The target was the YjcQ protein.

Target sequence: MAKDDYPVIVYQILAYLYNCLKKDIAVDTTYLVAQGKLFTISSTYWRFVMYNLLTEGYIDGITLSKVWGEKYPLVEGLENIGITPAGIQYLTDNSFIKKATDLLKDTKSIIPFI

Starting minibinder sequence: SSEILRMLDRMEAETDHPVIKAMIENAKDMARAILREVESPKLKRILMGMVRQIAEQIRQMMEAEAQ

Here is the predicted structure of the unmutated complex.
């Protein structure tokens, strides 16, 4: 498992947001940008991650803007980002363990990355 | 199996940042759940590898805060 794999990046974003909420500490967006204090990933990959977190309902507060020629929408309002109850449940459940388990068992249909 | 937990304990003692301390505790909880609930040795190694990557990213966060 690499440090820039999707499950790792998602966990780190949600864990940071949840603990900021619990501690009543303002989110510092320098942790959450593509090349920030929490991780270093490409801008395209970062937009993909943010797009999926928003559409899965794990985060809120950001706005997605489609731009001609961009594969994934631009992210605006990052300073307003928050975690949702669904994001908290995902973080606090064993759901990523179960997802990784199911992925490993179902290797024949998605083998390119195993 | 306890090496990652000992590393996380040491990291937690090295920071006063309340959010970072809480993220370390979350990672420890994850490691304990994997060790307790996962039976497959191969899957356990994969998932503990994820915990190690999470720990390394938290360490980078701690280094950035110390700047």
């Amino acid at each position: 498992m690499a440090k820039d794999d999707y499950p790792v990046i998602v966990y780190q974003i949600l864990a940071y947001l949840y603990n900021c909420l619990k501690k009543d500490i303002a989110v510092d967006t320098t942790y959450l940008v593509a090349q920030g204090k929490l991780f270093t990933i490409s801008s395209t990959y970062w937009r993909f991650v943010m797009y999926n977190l928003l559409t899965e309902g794990y985060i809120d507060g950001i706005t997605l803007s489609k731009v001609w020629g961009e594969k994934y929408p631009l992210v605006e309002g990052l300073e307003n980002i928050g975690i949702t109850p669904a994001g908290i449940q995902y973080l606090t459940d064993n759901s990523f363990i179960k997802k990784a388990t199911d992925l490993l068992k179902d290797t024949k249909s998605i083998i390119p990355f195993i | 199996s306890s090496e990652i937990l000992r590393m996380l304990d040491r990291m937690e003692a090295e920071t006063d940042h309340p959010v970072i301390k809480a993220m370390i505790e979350n990672a420890k909880d994850m490691a304990r759940a994997i060790l307790r609930e996962v039976e497959s040795p191969k899957l356990k190694r994969i998932l503990m590898g994820m915990v190690r990557q999470i720990a390394e990213q938290i360490r980078q966060m701690m280094e950035a805060e110390a700047q």

All structures and mutational effects described here were computed, and none was measured experimentally.

In round 1, Met50→Val and Ile54→Phe, both in helix 3 of the starting design, gave a poorer predicted binder. Binder Met50 had rested against target Met1 and Phe96, and binder Ile54 against target Tyr11. The variant could not be placed reliably on the target, so its contacts were unknown. Valine may have been too short to replace methionine, or the phenyl ring may have fitted poorly. Neither mutation was kept.

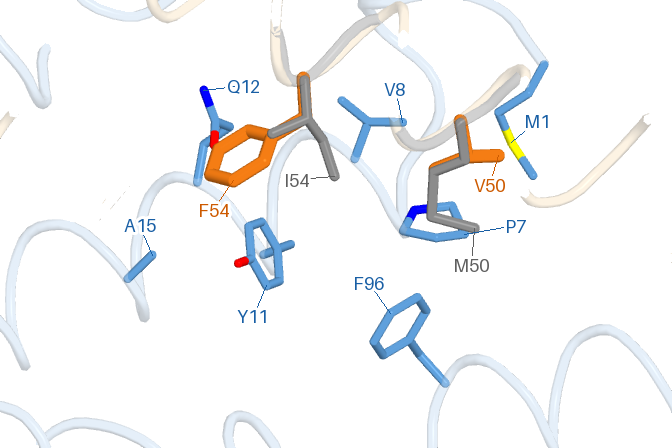
Met50→Val and Ile54→Phe overlaid on the earlier pose, with old side chains in gray, new ones in orange and target residues, including Met1, Tyr11 and Phe96, in blue. Dashes in these pictures mark polar contacts in a single prediction; the description keeps to bonds found in a majority of the models.

Round 2 introduced Ala22→Thr and Ala33→Thr into helix 2 and was predicted to impair binding. Binder Ala22 had sat against target Asn19, while binder Ala33 had only grazed target Asn94. No dependable binding mode emerged. A β-branched threonine might have crowded either site, and the starting design was retained.

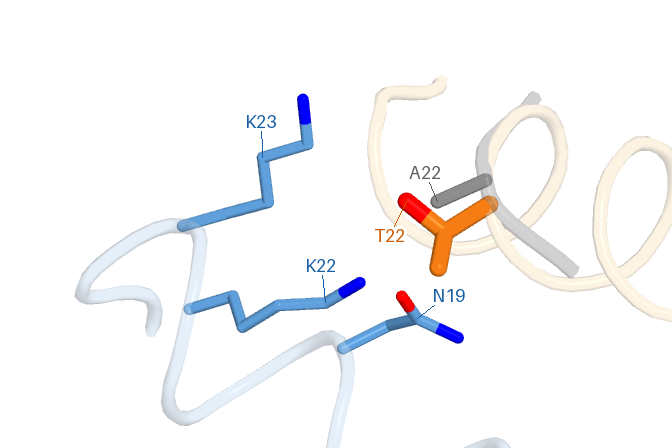
Ala22→Thr overlaid on the earlier pose beside target Asn19, Lys22 and Lys23.

Round 3 combined Ala22→Gly in helix 2 with Gln60→Arg in helix 3, for a large predicted gain. Binder Gln60 had only skimmed target Lys3 and Lys37, whereas the longer arginine lay against Lys37 and hydrogen-bonded to target Thr40. Glycine reduced the contact with target Asn19, and binder Glu65 no longer sat near the like-charged target Asp28. The new contacts pointed to the arginine, although this round did not separate the mutations. The variant became the best design so far.

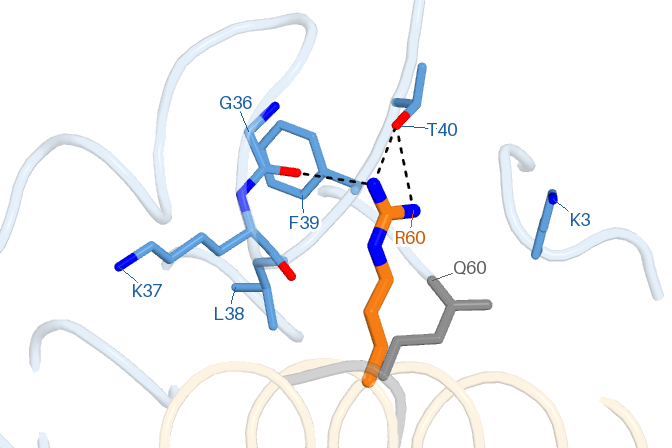
Gln60→Arg with target Lys3 and the stretch from Gly36 to Thr40.

In round 4, Glu37→Asn in helix 2, with Ile58→Asn and Ala64→Trp in helix 3, was predicted to be severely damaging. Binder Glu37 and Ile58 had made marginal contact with target Asn94 and Gln12, respectively, and binder Ala64 had abutted target Lys37. The modelled complex was too uncertain to interpret. Tryptophan may have crowded that target loop, or a polar residue at position 58 may have disturbed the binder's own packing. All three mutations were dropped.

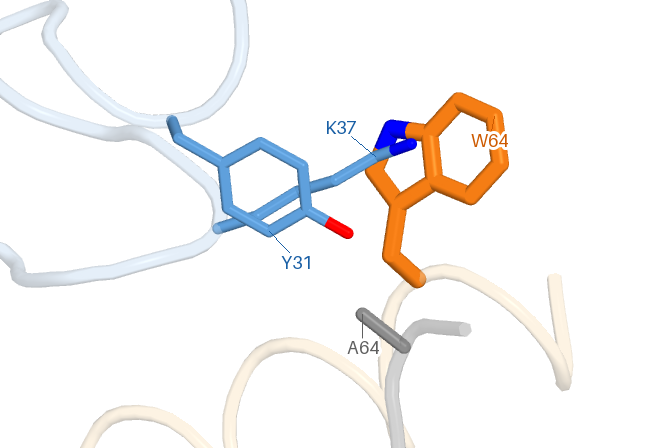
Ala64→Trp overlaid on the earlier pose near target Tyr31 and Lys37.

Round 5 tested Met30→Leu alone and yielded a much better predicted binder. This helix 2 methionine had contacted target Tyr11 and Phe96. Leucine kept both aromatic partners and added target Ile97, while binder Met23 gained contact with target Leu38. The branched, less flexible side chain probably fitted this hydrophobic patch more snugly. Leu30 was carried forward.

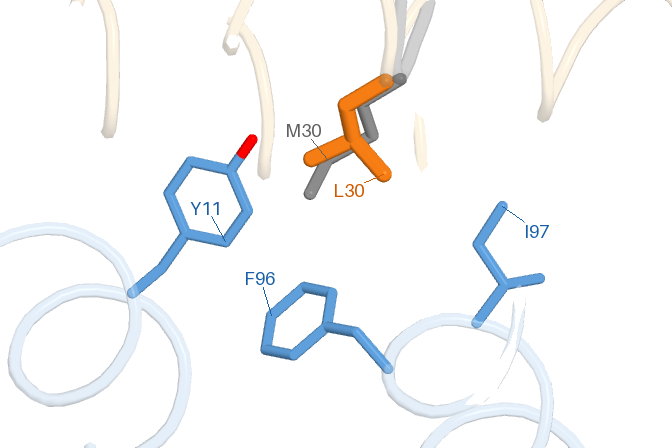
Met30→Leu among target Tyr11, Phe96 and Ile97.

Round 6, comprising Gly22→Thr, Leu30→Met and Gln53→Glu, was far inferior by the score and gave no trustworthy pose. It undid the favorable leucine and again put threonine where the binder had faced target Asn19. In helix 3, binder Gln53 had hydrogen-bonded to the backbone of target Met1 and contacted target Ala2, Lys3 and Val8; glutamate added a charge and removed the amide donor. The reversion probably contributed, but the other effects were unresolved, and the variant was discarded.

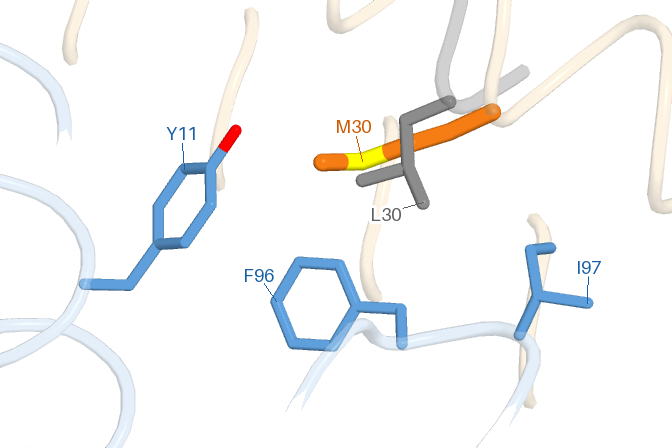
Leu30→Met with target Tyr11, Phe96 and Ile97.

In round 7, Lys42→Arg in helix 3 left predicted binding essentially unchanged. The lysine had lacked a consistent partner, while arginine reached Ile114 at the target's C terminus. This contact with a chain end apparently added little, and the mutation was not adopted.

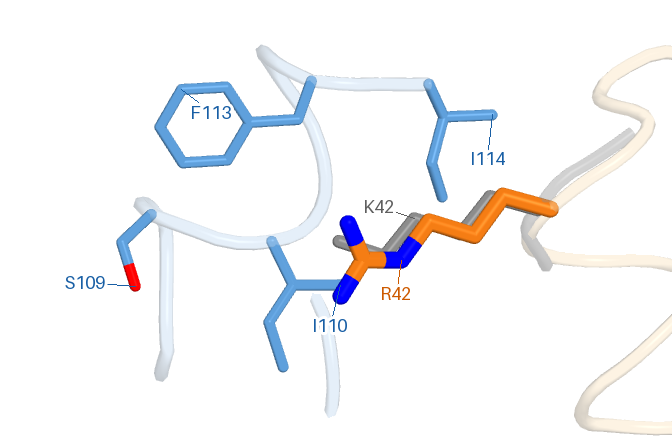
Lys42→Arg near target Ile110, Phe113 and Ile114.

Round 8 paired Leu43→Thr with Gln57→Val in helix 3 and was predicted to be tolerated, without a gain. Binder position 43 exchanged target Thr101 for Leu104. Valine lost the glutamine's hydrogen bond to the backbone of target Lys3, stayed against target Gln12 and picked up target Leu38, which binder Met23 released. New packing may have offset the losses. The best design so far was unchanged.

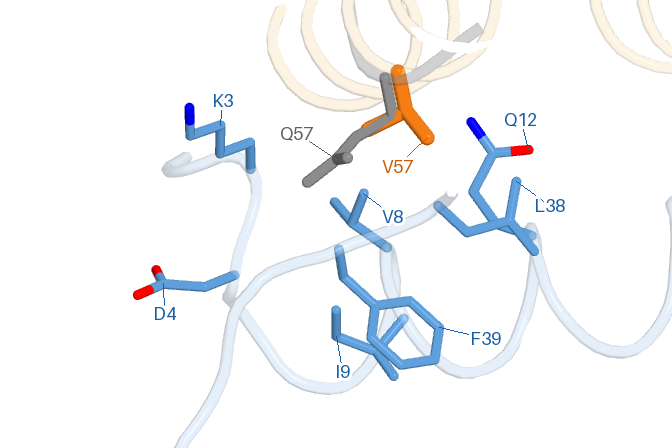
Gln57→Val with target Lys3, Gln12, Leu38 and their neighbors.

Round 9 brought together Ala33→Asn, Ile54→His and Gln57→Asn, and was predicted to improve binding. Histidine preserved the packing against target Tyr11 and Gln12 and hydrogen-bonded to Gln12 through its side chain, where isoleucine had used its backbone. Binder Asn57 traded the bond to the target Lys3 backbone for one to Gln12 and also met target Leu38. Binder position 33 stayed peripheral. Elsewhere, binder Ile46 gained target Leu104, binder Met50 shifted from target Met1 to Pro7 and Val8, and binder Leu30 lost target Ile97. Better polar pairing around Gln12 plausibly helped, but no mutation could be credited alone. All three were carried forward.

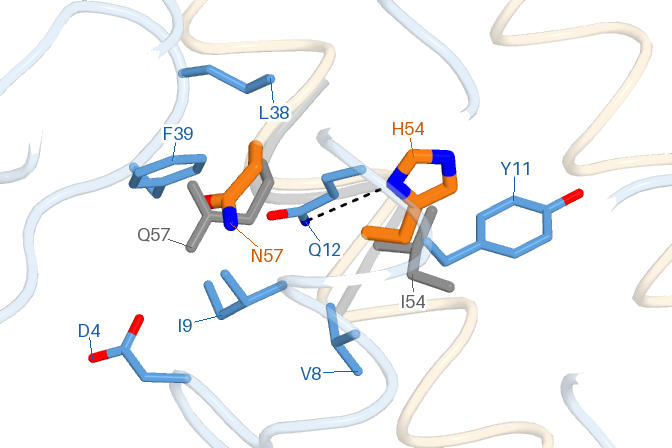
Gln57→Asn and Ile54→His around target Tyr11, Gln12 and Leu38.

In round 10, Met50→Tyr was neutral by the score. Binder Met50 had touched target Asp5, Pro7, Val8, Phe96, Ala100 and Leu104, and tyrosine retained all but Leu104. This broad, mostly nonpolar surface seemed to accept a ring about as readily as a flexible chain. Methionine was kept.

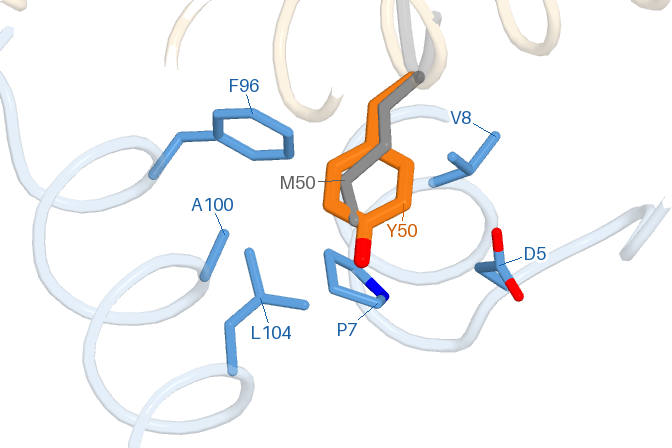
Met50→Tyr among target Pro7, Val8, Phe96, Ala100 and Leu104.

Round 11 combined Pro18→Tyr in helix 2 with Leu43→Thr, for a large predicted loss. Binder Pro18 had nestled against target Lys23 and Ile25, and binder Leu43 against target Thr101; the variant had no reliably modelled interface. Because Thr43 had been tolerated in round 8, albeit in another context, the tyrosine was the likelier cause. Proline may have supplied both a compact contact and a rigid start to the helix. Neither mutation was retained.

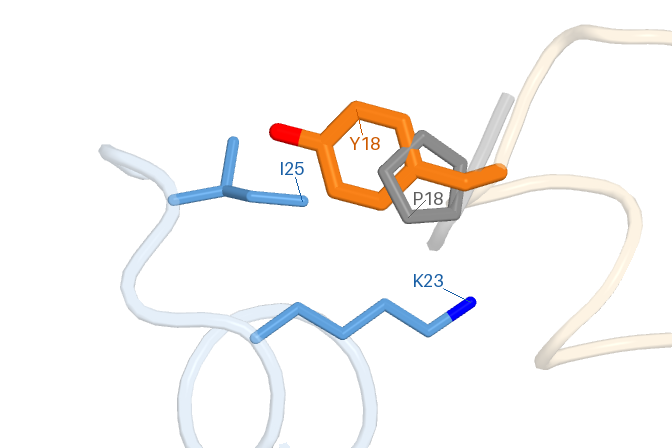
Pro18→Tyr beside target Lys23 and Ile25.

In round 12, Ile4→Thr in helix 1 and Glu37→Gln in helix 2 gave a comparable predicted binder. Binder position 4 had no persistent target contact in either form. Glutamine preserved the glutamate's hydrogen bond to target Asn94, suggesting that a negative charge was unnecessary there. The pair was not carried forward.

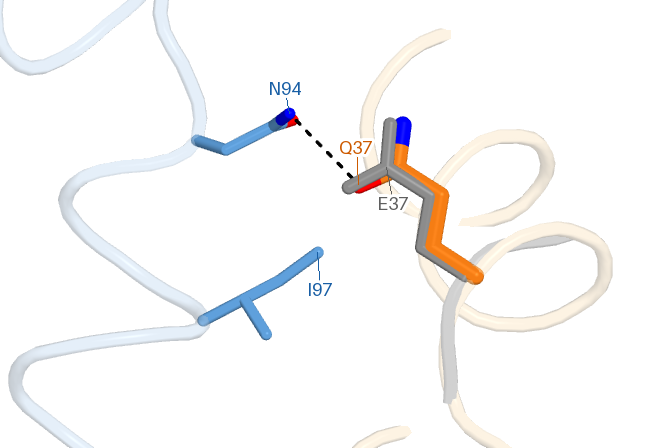
Glu37→Gln near target Asn94 and Ile97.

Round 13 made Asn26→Leu and Asn33→Ala in helix 2 and was predicted to impair binding greatly. Leucine kept a backbone hydrogen bond to target Tyr11 and added packing against target Tyr11, Ala15 and Leu91, but could not reproduce the hydrogen bond from binder Asn26 to target Asn19. Binder Gln53 also lost its bond to the target Ala2 backbone. Since binder position 33 made only glancing contact either way, the missing polar group at position 26 was the more plausible cause. The variant was rejected.

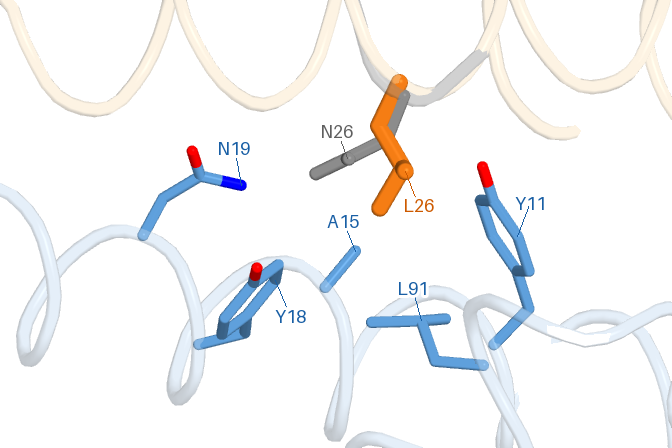
Asn26→Leu with target Tyr11, Ala15, Asn19 and Leu91.

In round 14, Glu65→Ser near the end of helix 3 produced a much poorer predicted binder. Serine still hydrogen-bonded to target Tyr31 and removed the like-charge pairing with target Asp28, but lost the glutamate's packing against Tyr31. Distant hydrogen bonds also disappeared, from binder Asn26 to target Asn19 and from binder Gln53 to target Ala2, and binder Arg60 approached the positively charged target Lys3. The longer side chain may have helped seat the whole binder despite its charge. Glu65 was retained.

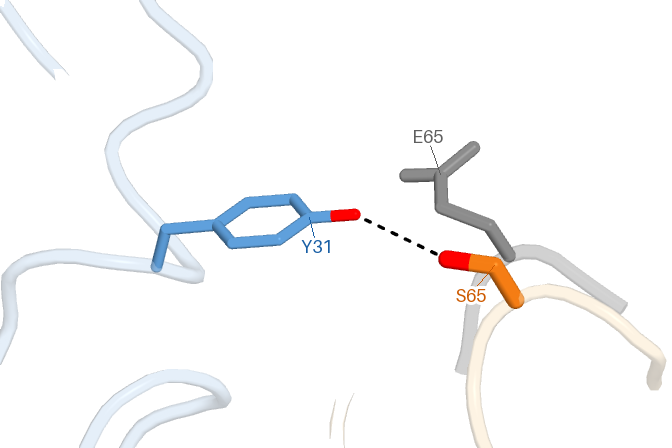
Glu65→Ser beside target Tyr31.

Round 15, with Asn26→Val, Asn33→Ser and His54→Thr, was far inferior by the score. Valine contacted target Tyr11 and Leu91 but gave up the side-chain bond to target Asn19. Threonine stayed against Tyr11 while losing both packing and hydrogen bonding with target Gln12, and serine only brushed target Ile97. New backbone bonds from binder Gly22 and Ala27, to target Asn19 and Tyr11 respectively, apparently did not compensate. The result again suggested a role for the polar side chains, without isolating one. None of the mutations was kept.

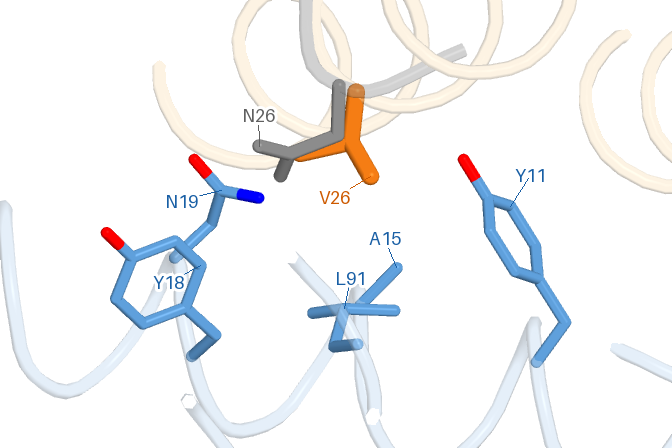
Asn26→Val with target Tyr11, Ala15, Asn19 and Leu91.

Round 16 tested the reversion Arg60→Gln alone and gave a large predicted loss. Arginine had hydrogen-bonded to target Thr40 and the backbone of target Gly36 while lying against target Phe39. Glutamine scarcely reached this loop, and binder Gln53 lost its bonds to target Ala2 and Asp5. This single change supported a substantial role for arginine in the round 3 gain, and Arg60 stayed.

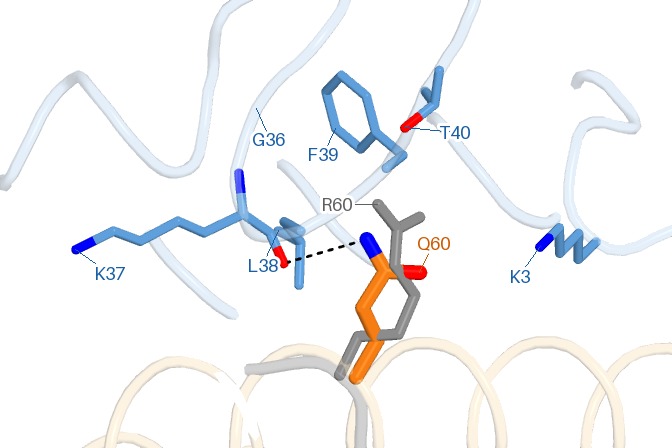
Arg60→Gln with target Lys3 and the stretch from Gly36 to Thr40.

In round 17, Glu37→Ile and Arg60→Lys were predicted to be tolerated, with no net change. Lysine kept the hydrogen bonds to target Gly36 and Thr40 and leaned on target Lys37 instead of Phe39, suggesting that either long, cationic donor suited the loop. Isoleucine forfeited the bond to target Asn94 at little apparent cost. The best design so far was not replaced.

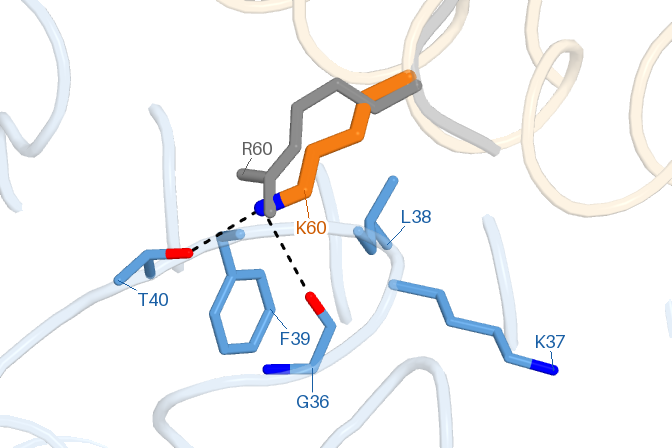
Arg60→Lys alongside target Gly36, Lys37, Phe39 and Thr40.

Round 18 introduced Met23→Val into helix 2 and was predicted to be damaging. Methionine had spanned target Ala15, Tyr16, Asn19 and Leu38, whereas valine reached only Ala15 and Asn19. Binder Asn57 also lost target Leu38, and binder Met50 lost target Pro7. Valine was probably too short to bridge the target helix and the neighboring loop, and it was not adopted.

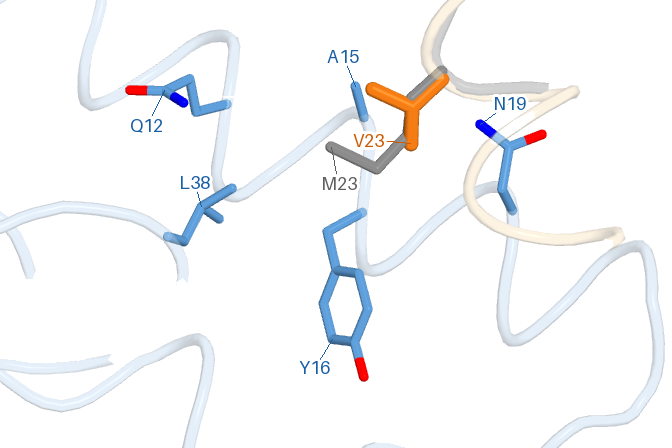
Met23→Val among target Ala15, Tyr16, Asn19 and Leu38.

The best design overall was the round 9 variant, a far better predicted binder than the start, with a confidently modelled interface. It carried Ala22→Gly, Met30→Leu, Ala33→Asn, Ile54→His, Gln57→Asn and Gln60→Arg.

Final sequence: SSEILRMLDRMEAETDHPVIKGMIENAKDLARNILREVESPKLKRILMGMVRQHAENIRRMMEAEAQ

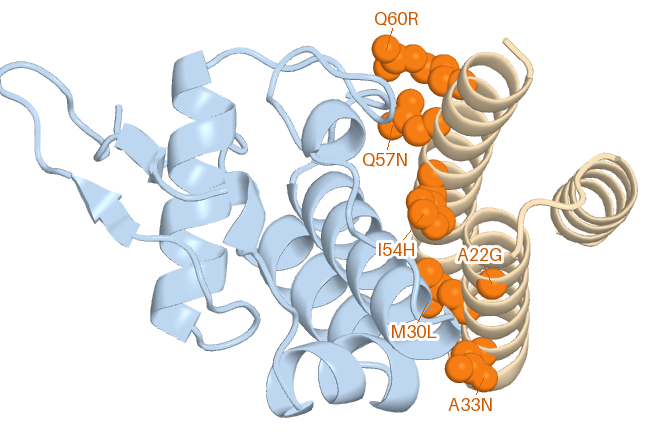
The whole final complex, with the target in pale blue, the binder in pale orange and side chains that differ from the start as orange spheres.

Overall, the predictions favored a binder that met YjcQ through helices 2 and 3 with both nonpolar packing and well-placed hydrogen bonds. Single mutations gave the clearest preferences: leucine at binder position 30 against target Tyr11 and Phe96, a long hydrophobic residue at 23 reaching target Tyr16 and Leu38, and a residue at 65 able both to pack against and to hydrogen-bond with target Tyr31. At 60 they favored arginine for the target loop from Gly36 to Thr40, with lysine an apparent substitute. Combined mutations pointed less firmly to proline at 18, a small residue at 22, asparagine at 26 facing target Asn19, and histidine at 54 with asparagine at 57 around target Gln12. Binder position 50 accepted methionine or tyrosine, and positions 37 and 42 appeared permissive. The predictions disfavored shortening the side chains to valine at 23, glutamine at 60 or serine at 65. They also disfavored variants carrying threonine at 22 or a nonpolar residue at 26, even when the latter added packing.